# Fitting a minibinder to a bacterial ATPase

The surface this binder covers, on an ATPase from a Moraxellaceae bacterium, is built mostly of helices. Leucine, valine, methionine and tyrosine side chains offer hydrophobic packing, with charged and polar groups among them.

The target, possibly one domain of the protein: MTTLRARDVIDQAHAFHSHLSGYFAGLGEASANERVQLLYSYLSQHEKLLSQVLTRYRGDAPRRLMDTWLQNVPDDRSLQACALLNLEPDTAAEDVITASLTYDDCLIALYKSMQAATTQPELREMFENLQAMEEQEKHRTTLNMQSLYDW

The starting 63-residue minibinder: MRKDTIDIFARYMYEVRVHDLIFIFKLLILKNNKKNPKKAKKLFKLLKEELKSKFKEKIKKFQ

Modelled complex:
């Protein structure tokens, strides 16, 4: 557990999405399977858009809120242990889907921990909104990826 | 939820619709043209160009 500002947590989430976008893009470029290429390209774009949302959100949020210190924040090792990056270009589409949904769950768990880490109602609402966004996106991408199962 | 937060998420949701549609239709094209990869690749290009053009035009109308 560490002590971080709210902006530092948002920056960690942004870095996570940005890294995943590049990770999926590289895997897609190296994949020989057309179905898996399309999946990686979709996931890369999805992660890029999520990183852009966090950039906009951080820029619009009140500075005093972003500068607020949070106690008992799960450290970076918890996110790294949750989100193992062991996909390969030829990983089966079903396993790529499962991994992508697991990465979403890692961020959902982070935002839940942040809500427990603060007593400030405005900060709790911020992390609730970020959790809700991640859950909505997980649900939406799950529905879109169901088209892969029709093969 | 603050208005600024709602606006950020609304803009995000609009932007992701293009990528969702491209993904879903590319998969349908690939599934329906398994035996003709040249036709599938041609259709991918036309799909991407048409969807991006239509969304760019729609965005311009709101500015």
């Amino acid at each position: 557990m560490t002590t971080l500002r709210a902006r530092d947590v948002i920056d960690q989430a942004h870095a996570f999405h940005s890294h995943l976008s590049g990770y999926f893009a590289g895997l897609g470029e190296a994949s020989a399977n057309e179905r898996v290429q399309l999946l990686y390209s979709y996931l890369s774009q999805h992660e890029k858009l999520l990183s852009q949302v966090l950039t906009r959100y951080r820029g619009d949020a009140p500075r005093r809120l972003m500068d607020t210190w949070l106690q008992n924040v799960p450290d970076d090792r918890s996110l790294q242990a949750c989100a193992l990056l062991n996909l390969e270009p030829d990983t089966a589409a079903e396993d790529v889907i499962t991994a992508s949904l697991t990465y979403d769950d890692c961020l959902i768990a982070l935002y839940k921990s942040m809500q427990a880490a603060t007593t400030q109602p405005e900060l709790r609402e911020m992390f609730e909104n970020l959790q809700a966004m991640e859950e909505q996106e997980k649900h939406r991408t799950t529905l879109n990826m169901q088209s892969l199962y029709d093969w | 939820m603050r208005k600024d937060t709602i606006d950020i998420f609304a803009r995000y949701m609009y932007e992701v619709r293009v990528h969702d549609l491209i993904f879903i239709f590319k998969l349908l094209i690939l599934k329906n043209n398994k035996k003709n990869p040249k036709k599938a690749k041609k259709l991918f290009k036309l799909l991407k160009e048409e969807l991006k053009s239509k969304f760019k035009e729609k965005i311009k109308k709101f500015q």

The binder meets this surface mainly through its first helix. All structures and binding outcomes here are computed predictions, not experimental measurements. Each variant is made from, and compared with, the best design so far: the incumbent.

## 1. What does F9I do?

Binder F9, in the first helix, rests against target V53, N129 and M133. Isoleucine ranks about level, so the incumbent stays. The variant cannot be placed confidently, leaving it unclear whether isoleucine reproduces the ring's packing.

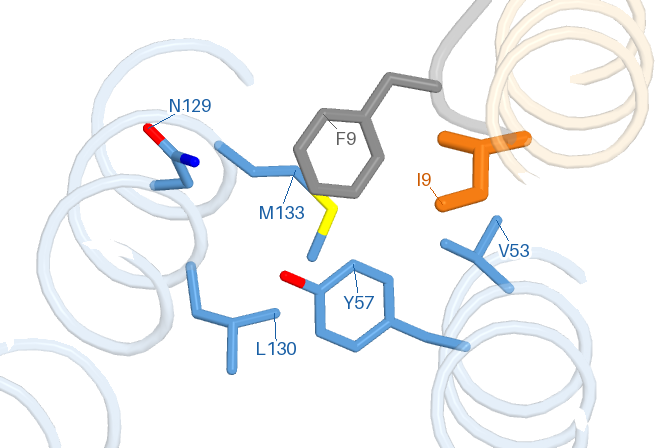
F9I near target V53, Y57, N129, L130 and M133, with the old side chain gray, the new orange and target residues blue. The close-ups each come from a single predicted structure, whose polar contacts are dashed; the text counts only contacts that most of the models share.

## 2. How does M1S/Y12T/F44W compare?

The binder's terminal M1 touches target E125 and N129, while second-helix F44 grazes target L38. First-helix Y12 meets target L49, L50 and V53 and hydrogen-bonds to E137.

The ranking hardly moves, and nothing is kept. S1 and W44 make no lasting contact, and T12 reaches only target V53. Binder M13 gains target M133 and E137, which may compensate.

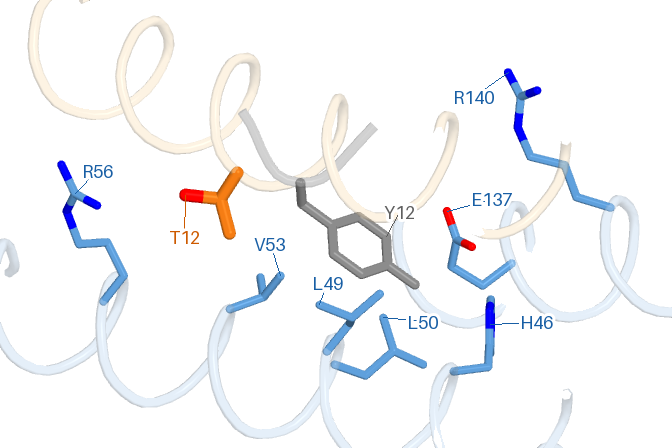
Y12T with target L49, L50, V53 and E137.

## 3. What follows from F9Y/F23K/L30V?

Along the first helix, F9 meets target V53, N129 and M133; F23 covers target L38, Y42, N144 and L148; and L30 touches target E34, L38 and W151.

The calculation disfavors the variant and finds no reliable placement. Putting charged lysine into a largely hydrophobic patch is a plausible cause, though not isolated.

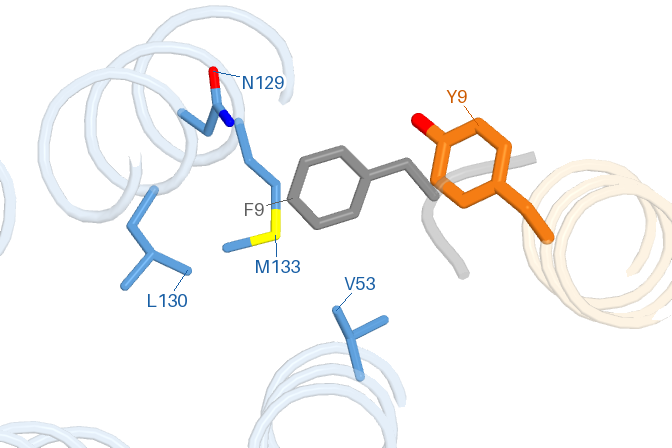
F9Y overlaid on the earlier pose, near target V53, N129 and M133.

## 4. What about L30D?

Binder L30 lies late in the first helix, against target E34, L38 and W151. Aspartate ranks lower, with an uncertain pose. It probably sacrifices hydrophobic packing while bringing a negative charge near target E34.

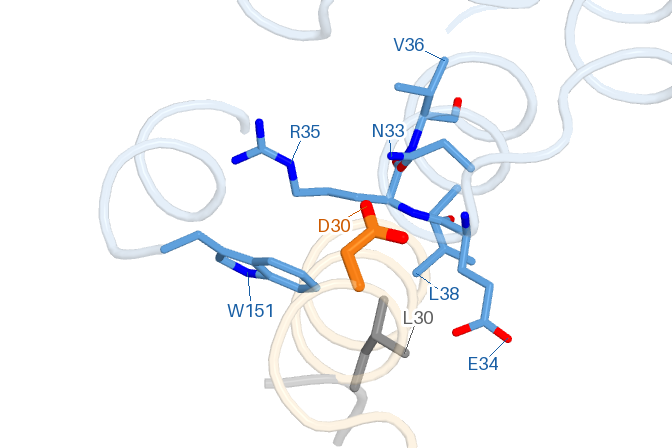
L30D overlaid on the earlier pose, near target E34, L38 and W151.

## 5. Does K41M matter?

Binder K41, in the second helix, only brushes target E34. The variant roughly ties, and the starting design remains the incumbent. Methionine finds no steady partner, suggesting that this position contributes little.

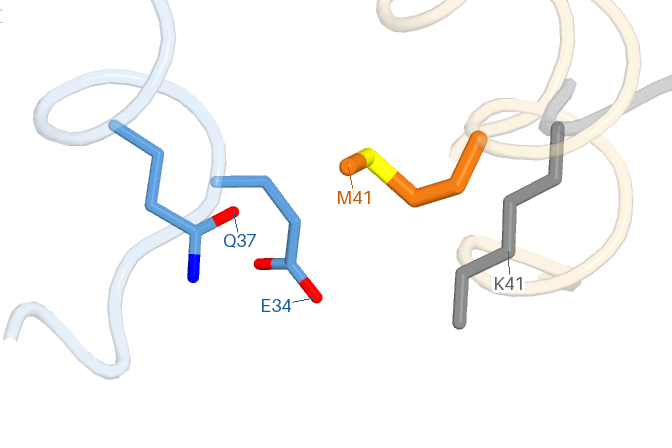
K41M beside target E34 and Q37.

## 6. How does Y12D fare?

Binder Y12 lies against target L49, L50 and V53 and hydrogen-bonds to E137. Aspartate is favored by the calculation, and this variant becomes the incumbent.

D12 keeps target V53 and forms a salt bridge with R56, while binder M13 picks up target L50 and E137. Binder R11 also stops crowding target R56 with a like charge. Better charge pairing may outweigh the lost ring and a lost bridge between binder D20 and target R140.

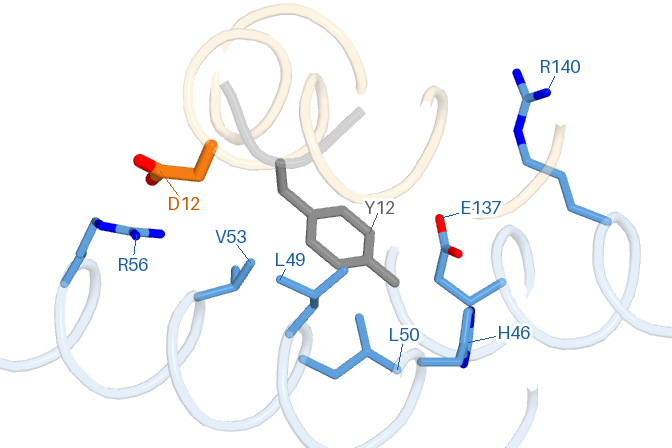
Y12D with target L49, L50, V53, R56 and E137.

## 7. Where does E15K/R17S/I24L land?

In the incumbent's first helix, E15 touches target L49 and I24 touches target N144. Binder R17 bridges to target E137 but lies against positively charged R140.

This combination ranks lower and is dropped. Without a dependable pose, the contacts cannot explain why.

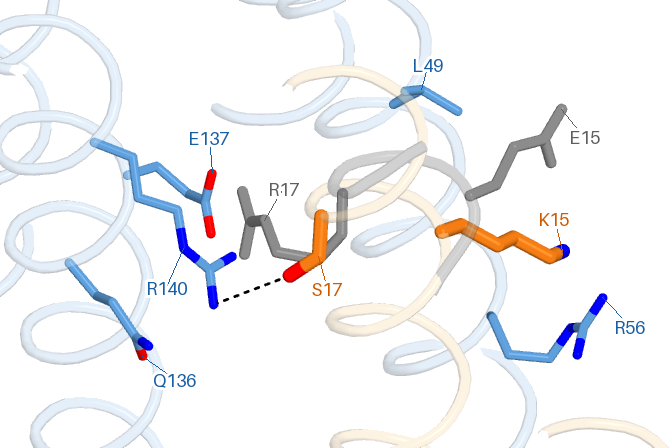
R17S and E15K near target L49, R56, E137 and R140.

## 8. What does F23Y/L27K/K34N change?

Binder F23 now contacts target Y42, N144 and M145, and binder L27 sits against target L38, L148 and W151. K34, in a binder loop, skims that same tryptophan.

The variant is disfavored, and its position is unresolved. A hydroxyl and a charge may be costly to bury here, but their effects cannot be separated.

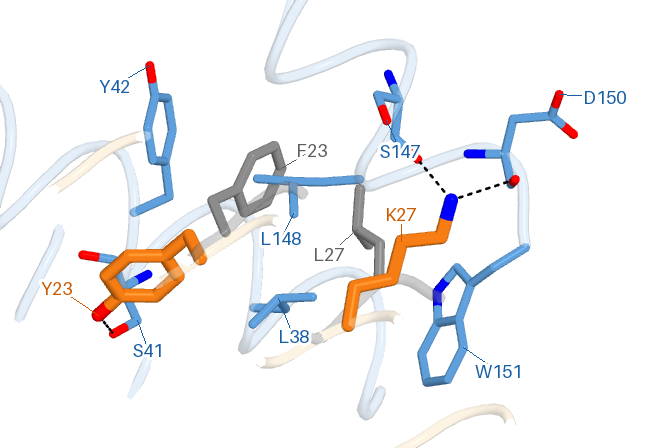
F23Y and L27K with target L38, Y42, L148 and W151.

## 9. How does R11D/V16G/R17S rank?

On the first helix, R11 pairs with target D60, V16 touches target L49, and R17 pairs with target E137 beside R140.

The variant ranks below the incumbent, with no trustworthy placement. Removing those salt bridges while adding helix-loosening glycine could be too much at once.

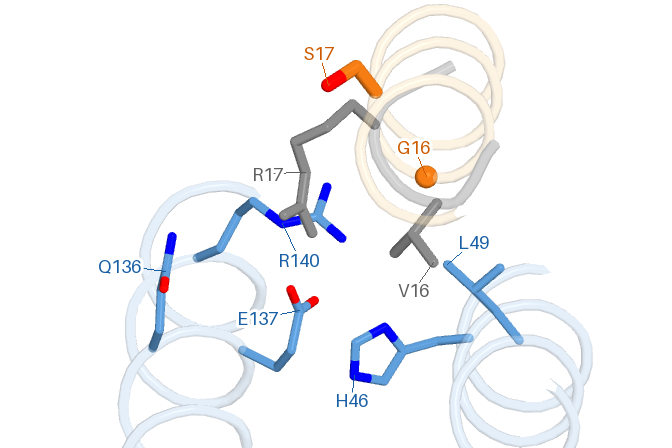
V16G and R17S near target H46, L49, E137 and R140.

## 10. What comes of T5E/D12F/H19I?

Early in the first helix, T5 touches target A132. Binder D12 contacts target V53 and bridges to R56, while binder H19 meets target Q45 and L49.

The calculation strongly favors this variant, and all three substitutions carry forward. E5 hydrogen-bonds to target Y57 and N129, F12 covers target L49, L50, V53 and E137, and I19 adds target Y42 to histidine's contacts. Together, the hydrogen bonds and broader packing probably more than repay the lost salt bridge, though no single substitution can take the credit.

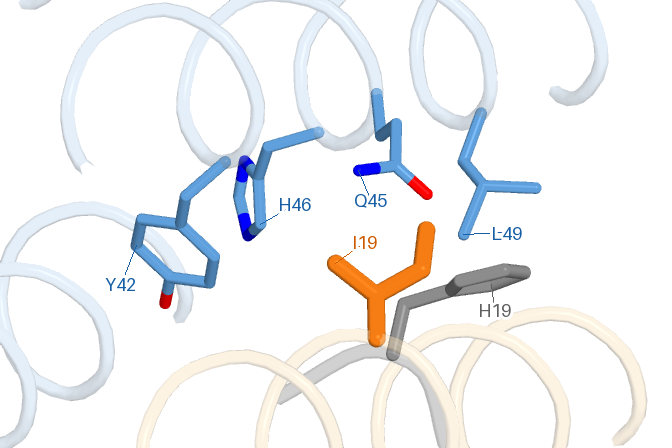
H19I with target Y42, Q45, H46 and L49.

## 11. What is the effect of D20E/K26V/K31R?

Midway along the first helix, D20 hydrogen-bonds to target Y42 and N144. Further on, K26 leans on target L38, and K31 grazes target D150 and W151.

The variant ranks far lower and cannot be positioned reliably. Glutamate's extra length may spoil the hydrogen-bond geometry, although valine's weak helix preference could also contribute.

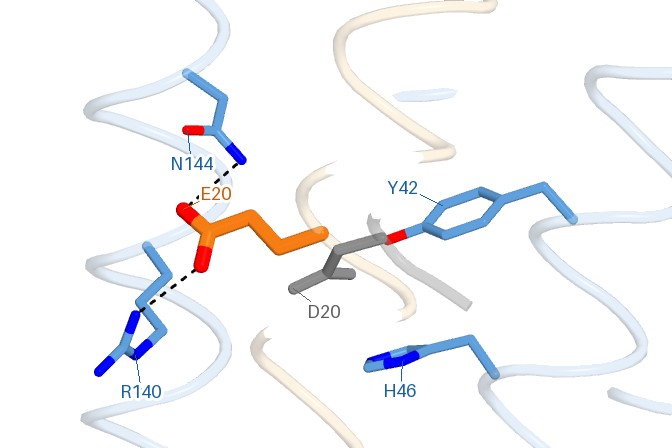
D20E among target Y42, H46, R140 and N144.

## 12. What about I19H/F23L/K31N?

Binder I19 meets target Y42, Q45 and L49; binder F23 spans target L38, L39, Y42, N144 and L148; and binder K31 lightly touches target D150 and W151.

The calculation strongly disfavors the set and leaves its pose in doubt. A more polar residue at 19 and a smaller one at 23 plausibly erode packing around target Y42.

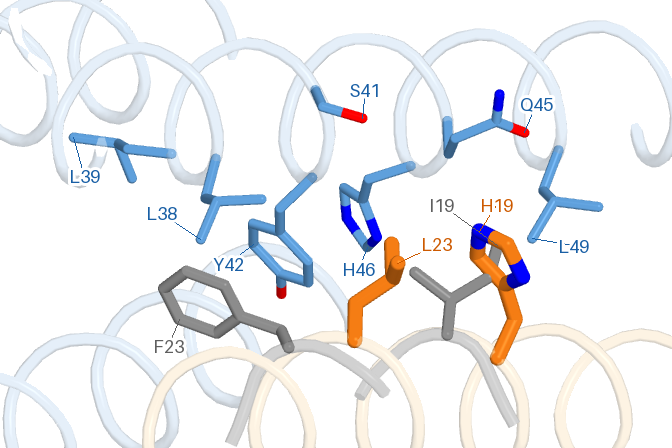
F23L and I19H with target L38, L39, Y42, Q45 and L49.

## 13. How does E5D/E15R/F44N fare?

Binder E5 hydrogen-bonds to target Y57 and N129. Binder E15 touches target L49 and pairs with R56, while second-helix F44 rests on target L38.

This variant ranks far lower. The binder shifts, D5 and N44 lack steady contacts, and R15 merely grazes target R140. Aspartate may be too short for glutamate's hydrogen bonds, and arginine may be repelled by target R56.

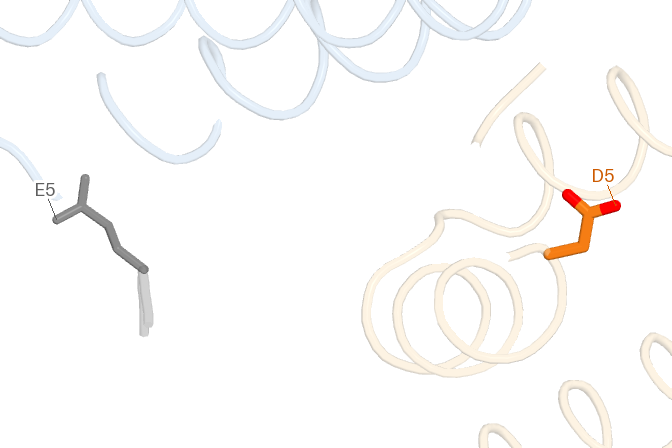
E5D with the old binder overlaid on the new pose and no target residue near enough to draw.

## 14. What does V16G do alone?

Binder V16 touches target L49. Glycine leaves the ranking essentially unchanged, so valine stays.

G16 only skims the target, but binder I19 and D20 gain contacts with target H46, perhaps offsetting losses such as binder E15's bridge to target R56. Valine seems dispensable in this background.

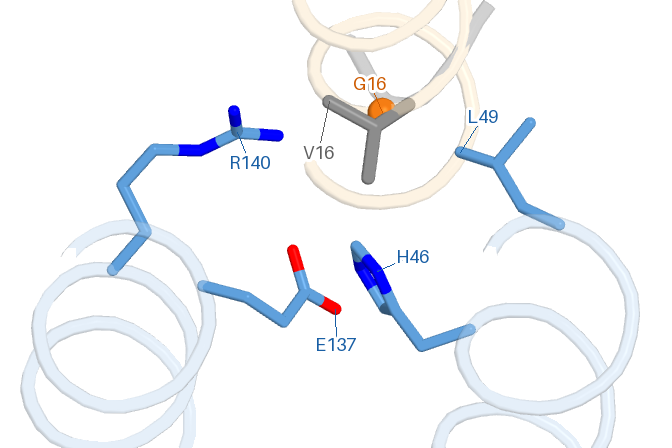
V16G near target H46, L49, E137 and R140.

## 15. How does R11H compare?

Binder R11 lies against target R56, positive beside positive. Histidine ranks about the same and is not adopted. It scarcely reaches that arginine, so reduced repulsion may be balanced by lost packing.

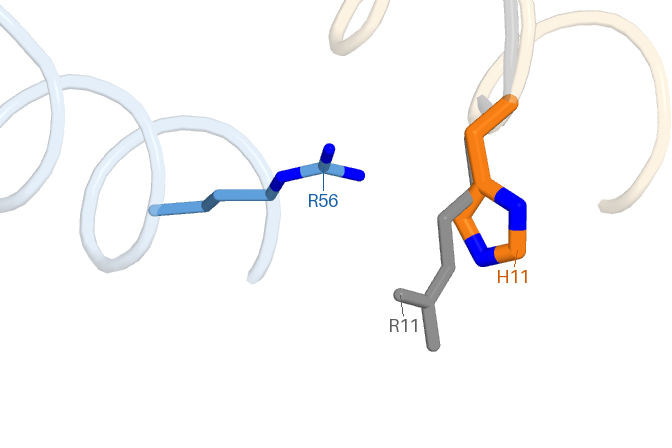
R11H beside target R56.

## 16. Where does M13D/R17S/K38E land?

On the first helix, M13 brushes target E137 and R140, and R17 holds a like charge near target R140. Second-helix K38 has no steady target contact.

The variant ranks far higher and becomes the incumbent. D13 forms a salt bridge with target R140, S17 hardly touches it, and binder E38 stays off the interface. Binder D7 also gains a bridge to target R56.

Exchanging repulsion for attraction around target R140 is the likely benefit. R17S also appears in two disfavored variants, so it is no guarantee by itself.

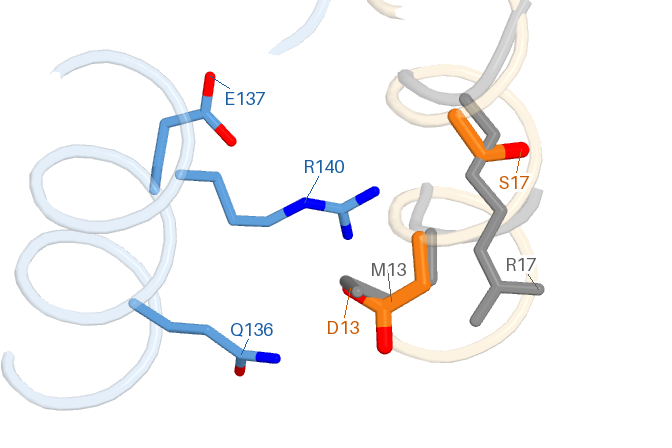
M13D and R17S with target Q136, E137 and R140.

## 17. What follows from V16R?

Binder V16 now sits against target H46 and R140. Arginine is strongly disfavored by the calculation.

R16 gains a salt bridge to target E137 but presses against positive R140, and binder F23 and I24 lose target N144. Since glycine is tolerated in the previous incumbent, added bulk and charge are likelier causes than the missing valine.

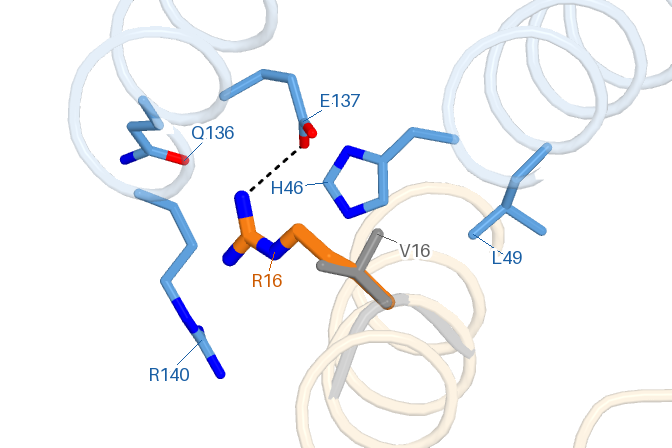
V16R near target H46, L49, E137 and R140.

## What this target wants from a binder

The best design is variant 16, which carries T5E/Y12F/M13D/R17S/H19I/K38E relative to the start. It ranks far above the starting design, and its predicted interface is confident.

Its sequence: MRKDEIDIFARFDYEVSVIDLIFIFKLLILKNNKKNPEKAKKLFKLLKEELKSKFKEKIKKFQ

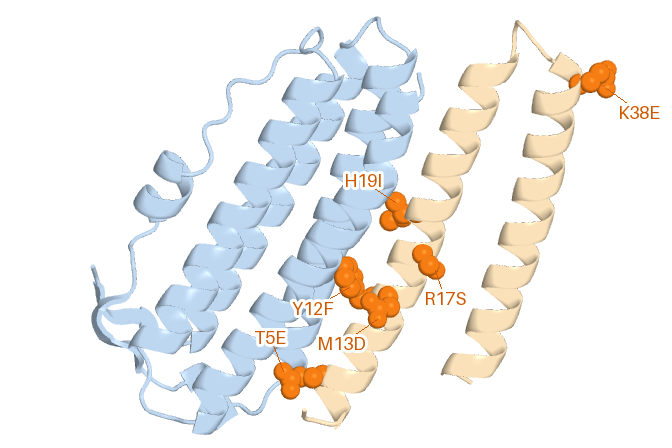
The final complex, with the target pale blue, the binder pale orange and side chains that differ from the start as orange spheres.

The predictions favor a long helix with a hydrophobic face. Binder I8 and F9 cover target Y57, aromatic F12 covers target L49, L50 and V53, and I19 and F23 flank target Y42. Binder L27 and L30 continue the packing around target L38. Position 12 has alternatives: aspartate outranks tyrosine, while phenylalanine belongs to the best combination.

They also favor well-placed acids on the binder: glutamate at 5 for target Y57 and N129, aspartate at 13 for target R140, and aspartate at 20 for target Y42, H46 and N144. A small neutral residue at 17 accompanies them. Most of these preferences are inferred from grouped substitutions.

The clearest things to avoid are aspartate at binder position 30 and arginine at 16, each disfavored alone. More tentatively, the predictions argue against replacing binder F23, adding charge at 27, making 15 positive, or changing the length of the acids at 5 and 20.